A tryptophan on a β-strand of the target, a putative dienelactone hydrolase from Alphaproteobacteria, sits at the center of the site covered by a 66-residue minibinder. All structures and outcomes here are computed predictions, and none has been measured.

Target sequence: MLVRSIALTLLLAGCVTHPLAPTPHAPLAWRPVELFDTTRQRPVPVVLYGAARARRPKPLAIISHGYGGHSTDYTFIASALARRGYIVASIEHLERSGDPRMANSGNLVELRRPVWQIGADSIGFVISELRRRGLADHTRVVLVGHSNGGDMTMLFSSQHRGDVQAAFSLDHRRMPVPRTARPRICSARSNDYAADPGVLPVAAERDALGMVMAEVPVKHNDMLDSASPQQQQAILEVLAACLDGHLVKQHS

Starting binder sequence: MEEKKEVIYKGKEYILSSFKYHGKKILAVRPADTSPSSDRNYIVPPEQRKLPPEEILKIVEEAMKE

A model of the two together, with the target as the first chain:
Amino acid sequence: MLVRSIALTLLLAGCVTHPLAPTPHAPLAWRPVELFDTTRQRPVPVVLYGAARARRPKPLAIISHGYGGHSTDYTFIASALARRGYIVASIEHLERSGDPRMANSGNLVELRRPVWQIGADSIGFVISELRRRGLADHTRVVLVGHSNGGDMTMLFSSQHRGDVQAAFSLDHRRMPVPRTARPRICSARSNDYAADPGVLPVAAERDALGMVMAEVPVKHNDMLDSASPQQQQAILEVLAACLDGHLVKQHS
Amino acid sequence: MEEKKEVIYKGKEYILSSFKYHGKKILAVRPADTSPSSDRNYIVPPEQRKLPPEEILKIVEEAMKE
Repeated sequence: MLVRSIALTLLLAGCVTHPLAPTPHAPLAWRPVELFDTTRQRPVPVVLYGAARARRPKPLAIISHGYGGHSTDYTFIASALARRGYIVASIEHLERSGDPRMANSGNLVELRRPVWQIGADSIGFVISELRRRGLADHTRVVLVGHSNGGDMTMLFSSQHRGDVQAAFSLDHRRMPVPRTARPRICSARSNDYAADPGVLPVAAERDALGMVMAEVPVKHNDMLDSASPQQQQAILEVLAACLDGHLVKQHS
Repeated sequence: MEEKKEVIYKGKEYILSSFKYHGKKILAVRPADTSPSSDRNYIVPPEQRKLPPEEILKIVEEAMKE
């Protein structure tokens, strides 16, 4: 008697849970580290997630928060990356006296580039420093950036293509993505804001380069730990699609 | 300043610490016999911070198994 056991039996077969179930909001091992970039005389605080003792350096994921945000705002992403074997470094991008101002009008790409450059230089410093400490495998680096942190992530990726396997933004809007297949370029797009003209490629170019870009039912400013489990899952599905493609070392 | 709460869960003592990190309010949880700098210090996601301590500790123990 199997026919309406279909619902019961198929649901029992479906009891093999798919990886698409929302990630539990599990507490995540964390370690704040106060790095200092002597070349720039600049503090670079980071939170390391998934930095449990390892026998060898791990793949590195770097998270950059949006303007006015914090290194502790994206633990749902850090948890997903840590489960994939990454050491995760979430940078606290400090605003310091004398830094370039965050322009709100005019040619934003030109006027904000100095702000993004500070962040991009901190990304590069963290890659180098965690390599030097034997924690990170610098040939397997992925970047994640939200909003303004996504702009600096795309700037870094365009300047240092050989250092990054993939760059993933949470709804960056201003900095044009590098038009590259390597690093792979990915983005979760909000349902309430559009990218500026020229930031994203047209569909044909996106497809030709193997980019992963998807709209998610999440507002720009809600792409944080405070999002609902369903909203977080939608973002994590785009991230998984980005990372499940073949990532190669950037040397060859 | 850090505010600490000692909680016994399944016969083990834990420390729940509430403090600010770069201006952001944080709840961290560790076994009392570990240091805050060890890899057994866990940050609690914001949505879980309003749970009763016993529920937080249940979730933290599961995270420690992974």

That tryptophan is Trp30. The binder surrounds it with Phe19 and Tyr21 from strand 2, Ile26 and Ala28 from strand 3, and Ile43 from a loop that runs along target residues 25 to 30. Each mutant changes the current lead, meaning the best binder so far, and is compared with it.

## Mutant 1: positions 42, 47, 48 and 59

Relative to the starting design, a mutant changing tyrosine 42 to lysine, glutamate 47 to glutamine, glutamine 48 to valine and isoleucine 59 to valine is predicted to bind far worse.

In the binder's loop, Tyr42 originally lies against target Pro27, Leu28 and Ala29, while Glu47 and Gln48 hydrogen-bond to target His25. Binder Ile59 meets target Pro27 from the helix. The mutant has no reliable placement, and the loss cannot be assigned to any one substitution.

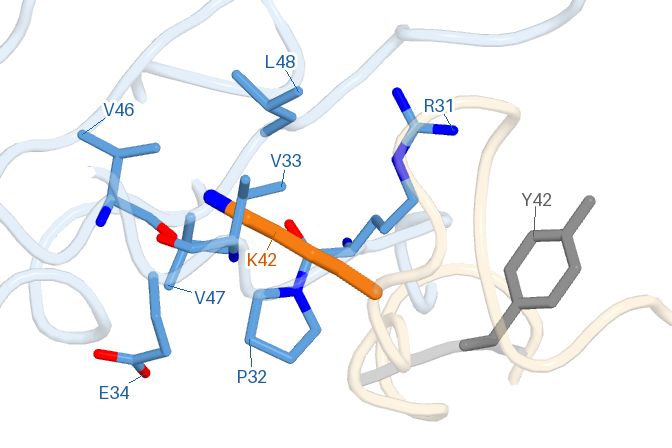
Tyrosine 42 to lysine, overlaid on the earlier pose near target Arg31, Pro32 and Val47, with the old side chain gray, the new one orange and target residues blue. These views use one predicted model apiece and draw its polar contacts as dashes; the discussion ignores those that don't recur across predictions.

## Mutant 2: position 63

With alanine 63 changed to leucine, the binder is expected to fall far short of the current lead.

This helix alanine only grazes target Pro27. Leucine may be too bulky for the space, though there is no dependable model of the complex to confirm it.

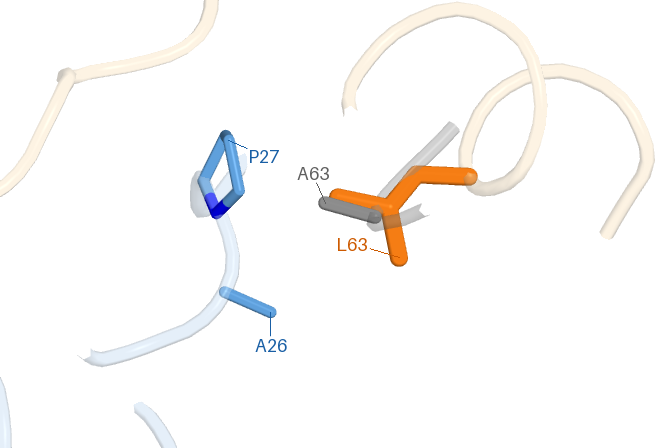
Alanine 63 to leucine, beside target Ala26 and Pro27.

## Mutant 3: positions 26, 42, 45 and 46

Changing isoleucine 26 to asparagine, tyrosine 42 to glutamine, proline 45 to tyrosine and proline 46 to lysine leaves the predicted hold on the target much looser.

In the lead, Ile26 touches target Trp30 and Thr72, Tyr42 and Pro45 cover target residues 25 to 29, and Pro46 brushes target Asp225. The mutant's position is uncertain. Replacing hydrophobic surface with amides could be costly, as could removing prolines that stiffen the loop.

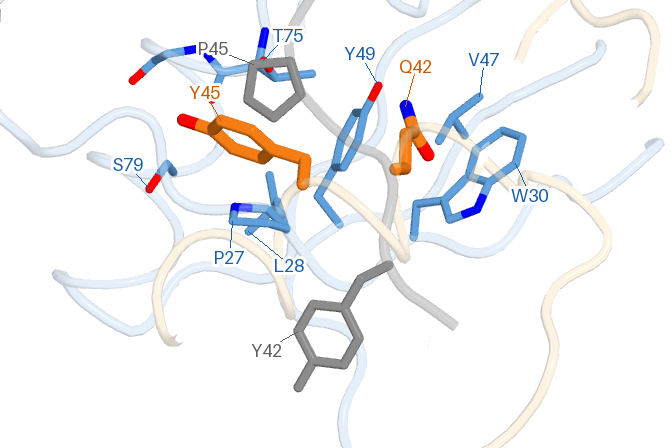
Tyrosine 42 to glutamine and proline 45 to tyrosine, overlaid on the earlier pose near target Pro27, Leu28 and Trp30.

## Mutant 4: position 40

When arginine 40 is changed to glutamine, the modeled complex is stabilized.

Neither residue at this loop position makes a lasting contact with the target, so the contacts do not explain the gain. Gln40 is carried forward in the new lead.

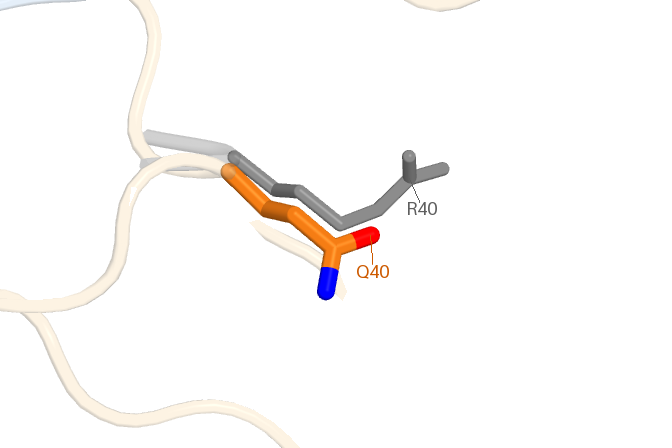
Arginine 40 to glutamine, with no target residue near enough to draw.

## Mutant 5: position 45

The prediction for proline 45 to tryptophan is a setback.

The proline rests against target His25, Ala26 and Pro27. Tryptophan keeps His25, reaches target Leu28 and Thr75, and hydrogen-bonds to the Ala26 backbone, while binder Lys24 gains contacts with target Thr72 and Asp225. However, both position 45 and binder Val60 lose target Pro27, suggesting that covering this ring matters more than the added contacts.

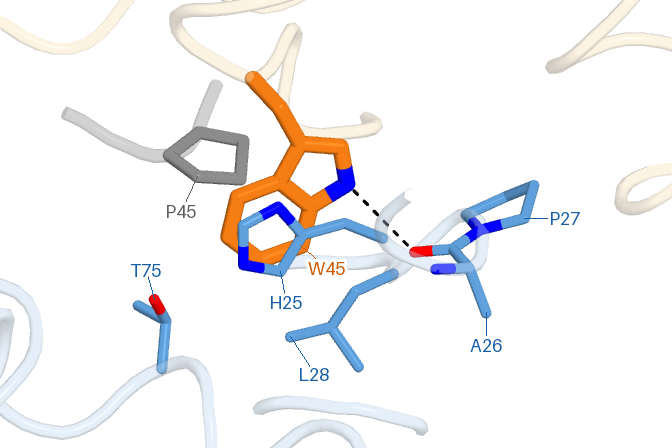
Proline 45 to tryptophan, among target His25, Ala26, Pro27, Leu28 and Thr75.

## Mutant 6: position 41

Against the current lead, asparagine 41 to tyrosine is computed to be far weaker.

This loop asparagine pairs its backbone with that of target Trp30. Tyrosine could in principle make the same hydrogen bond, but the mutant finds no convincing binding position. An aromatic side chain may suit the loop's shape less well.

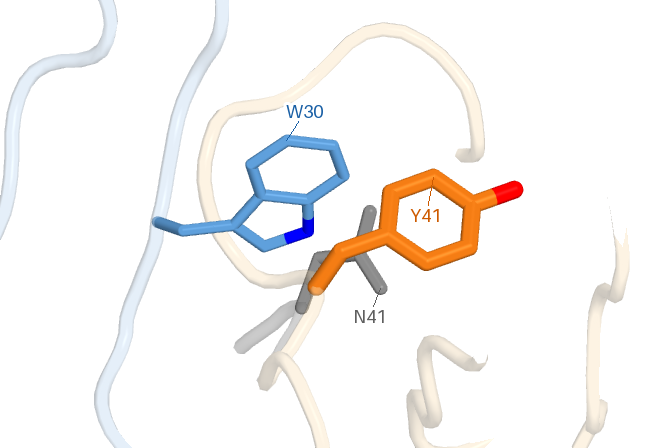
Asparagine 41 to tyrosine, overlaid on the earlier pose beside target Trp30.

## Mutant 7: position 48

Relative to the current lead, glutamine 48 to leucine is predicted to bind much worse.

The glutamine hydrogen-bonds to the backbone of target His25. Leucine's side chain has no polar group to offer, which may be why the mutant cannot be placed reliably.

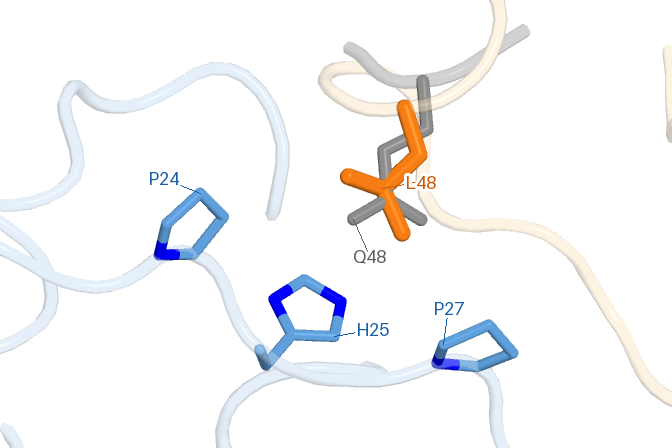
Glutamine 48 to leucine, near target Pro24, His25 and Pro27.

## Mutant 8: positions 19, 21, 39 and 66

With phenylalanine 19 to isoleucine, tyrosine 21 to methionine, aspartate 39 to asparagine and glutamate 66 to glutamine in place, the modeled binder greatly underperforms the current lead.

Both original rings lie against target Trp30, and Tyr21 also meets target Pro32, Val47 and Thr72. Binder Asp39 touches target Ala52, and binder Glu66 forms a salt bridge with target Arg83. No clear complex emerges, and because rings and charges go together, their effects cannot be separated.

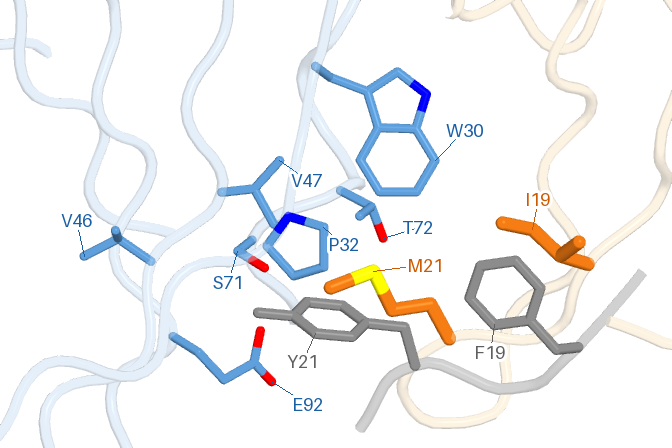
Tyrosine 21 to methionine and phenylalanine 19 to isoleucine, near target Trp30, Pro32, Val47 and Thr72.

## Mutant 9: position 21

Tyrosine 21 to serine leaves the binder's computed grip far looser.

Serine is too short to span target Trp30, Pro32, Val47 and Thr72 as the ring does. The mutant has no well-defined placement, and lost packing is the likely cause.

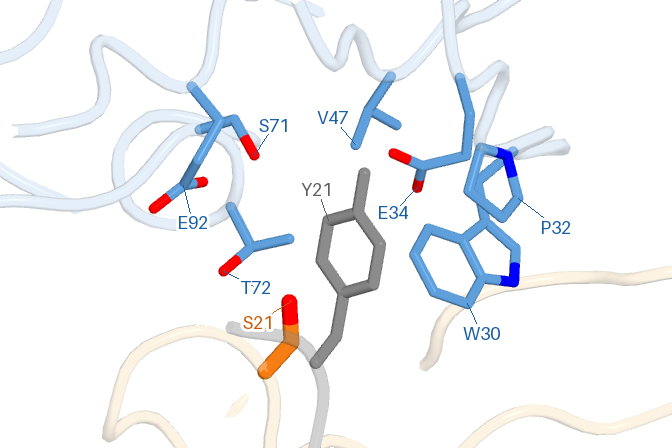
Tyrosine 21 to serine, overlaid on the earlier pose near target Trp30, Pro32, Val47 and Thr72.

## Mutant 10: positions 31, 41, 43 and 48

When proline 31 to arginine, asparagine 41 to phenylalanine, isoleucine 43 to valine and glutamine 48 to methionine are modeled together, the complex is strongly destabilized.

Binder Pro31, in strand 3, has no persistent target contact. The other three hydrogen-bond to the target backbone at Trp30, Leu28 and His25, respectively, and Ile43 also nestles among target Leu28, Trp30, Thr72 and Thr75. Several loop anchors may be disturbed at once, but the new contacts are too uncertain to read.

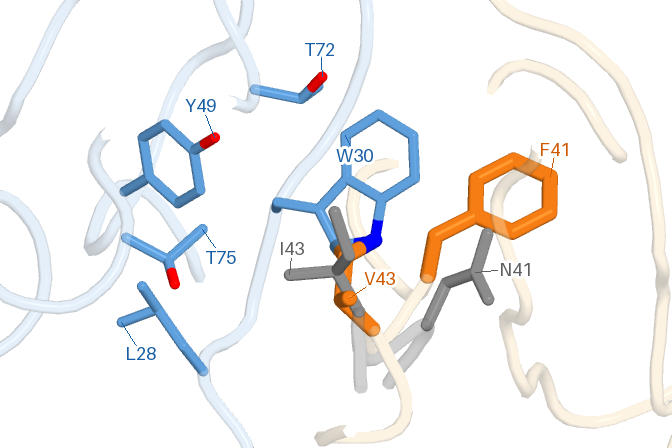
Isoleucine 43 to valine and asparagine 41 to phenylalanine, near target Leu28, Trp30, Thr72 and Thr75.

## Mutant 11: position 39

Aspartate 39 to tyrosine amounts to a large predicted setback.

The loop aspartate touches target Ala52, while the tyrosine mutant yields no trustworthy complex. Target Arg31 and Arg53 are nearby, so a small acidic side chain plausibly fits better than a large neutral ring.

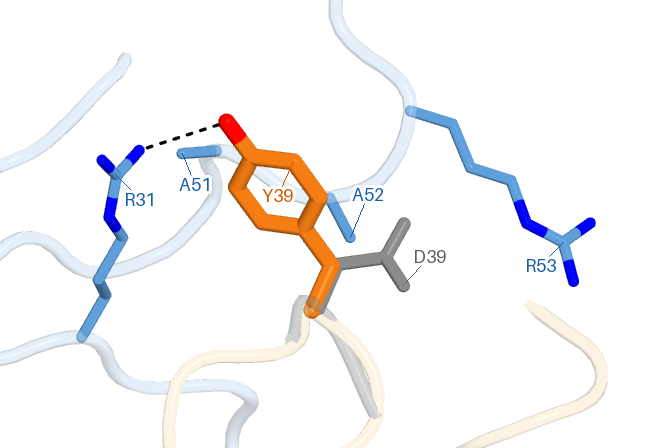
Aspartate 39 to tyrosine, near target Arg31, Ala52 and Arg53.

## Mutant 12: positions 11, 21, 47 and 50

Against the current lead, the combination of glycine 11 to aspartate, tyrosine 21 to phenylalanine, glutamate 47 to serine and lysine 50 to serine is predicted to be far weaker.

Binder Gly11 and Lys50 make no regular target contact, and Glu47 only skims target Pro24, His25 and Asp225. Phenylalanine retains the ring that Tyr21 uses for packing, yet the mutant cannot be positioned with confidence. The missing hydroxyl or altered loops could be responsible, but the contacts do not say.

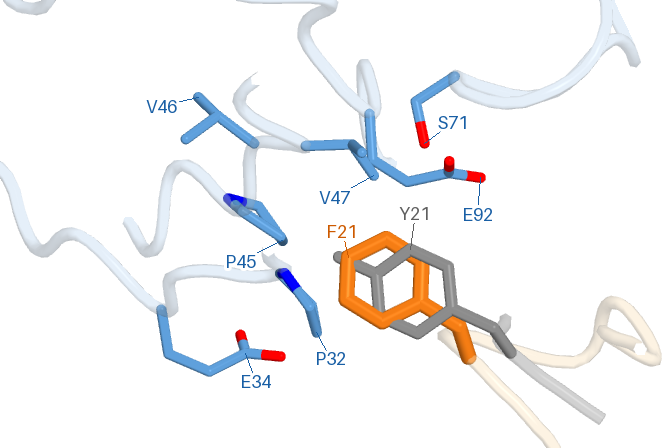
Tyrosine 21 to phenylalanine, near target Pro32, Glu34, Val47 and Glu92.

## Mutant 13: position 22

Relative to the current lead, histidine 22 to arginine is predicted to bind better.

In the loop between strands 2 and 3, histidine touches target Pro45 and Glu92 and makes a backbone hydrogen bond to target His70. Arginine instead lies against His70 and Glu92 and forms a salt bridge with the latter, a plausible source of the gain.

Nearby, binder Lys24 switches its salt bridge from target Asp73 to Asp225 and gains target Thr72, while binder Ile26 loses target Trp30 and Thr72. Arg22 joins Gln40 in the lead.

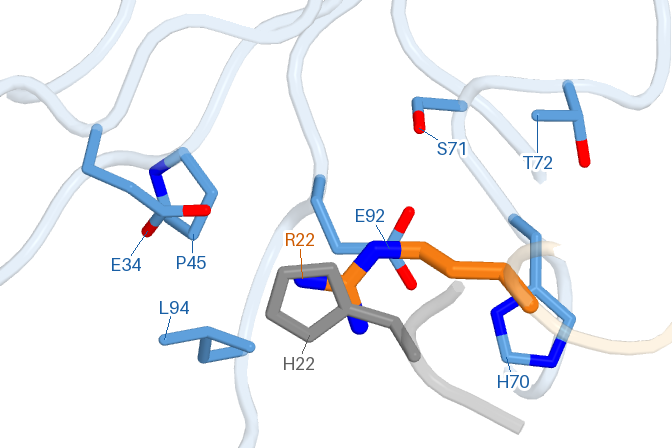
Histidine 22 to arginine, near target Pro45, His70 and Glu92.

## Mutant 14: positions 5, 22, 28 and 59

With lysine 5 to glutamate, arginine 22 to tyrosine, alanine 28 to serine and isoleucine 59 to leucine in place, the binder is expected to outbind the current lead.

Tyr22 gives up the salt bridge but lies against target Pro45, Glu92 and Leu94, hydrogen-bonds to target Glu34, and restores the backbone bond to target His70. Ala28 has no consistent contact in the lead, whereas Ser28 touches and hydrogen-bonds to target Trp30. Leu59 still covers target Pro27, and position 5, in strand 1, stays out of the interface.

Binder Lys24 returns to target His70 and Asp73 and leaves Thr72. Binder Ile26 regains target Trp30 as Tyr21 loses it. The new hydroxyls may help, though no substitution is tested alone. All four are carried forward.

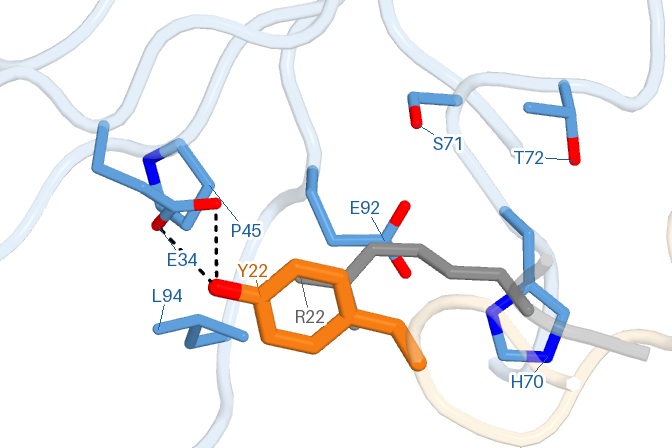
Arginine 22 to tyrosine, near target Glu34, Pro45, His70, Glu92 and Leu94.

## Mutant 15: position 41

Asparagine 41 to phenylalanine leaves the predicted hold looser than that of the current lead.

The backbone bond to target Trp30 survives, and binder Asp39 gains a salt bridge with target Arg31, so the contacts do not account for the loss. As with tyrosine, the loop seems to prefer asparagine to a ring.

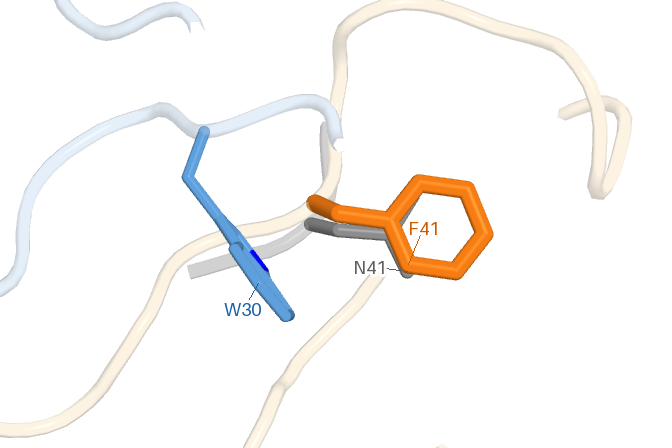
Asparagine 41 to phenylalanine, beside target Trp30.

## The resulting binder

Mutant 14 is the best design overall and is predicted to bind far better than the start, with a confidently modeled interface. It carries Glu5, Tyr22, Ser28, Gln40 and Leu59.

Final binder sequence: MEEKEEVIYKGKEYILSSFKYYGKKILSVRPADTSPSSDQNYIVPPEQRKLPPEEILKLVEEAMKE

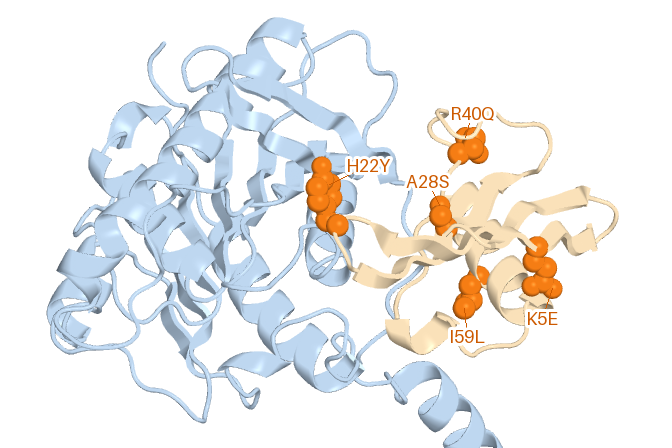
The whole final complex, with the target pale blue, the binder pale orange and side chains that differ from the start as orange spheres.

The predictions favor a binder that encloses target Trp30 with hydrophobic side chains at 19, 26 and 43, with room for a small hydroxyl at 28. They favor tyrosine at 21 against target Pro32 and Val47, and tyrosine or arginine at 22 to engage the patch around target Glu34 and Glu92. Binder Tyr42, Pro45, Leu59 and Val60 cover target Pro27, while Asn41, Ile43 and Gln48 hydrogen-bond along the target backbone. At the edges, binder Lys24, Asp39 and Glu66 pair with target Asp73, Arg53 and Arg83, respectively, and glutamine is preferred to arginine at 40.

The single substitutions argue against aromatic rings at binder positions 39, 41 and 45, serine at 21, and leucine at 48 or 63. Added contacts alone are a poor guide, since a mutant can gain them and still be predicted to bind worse.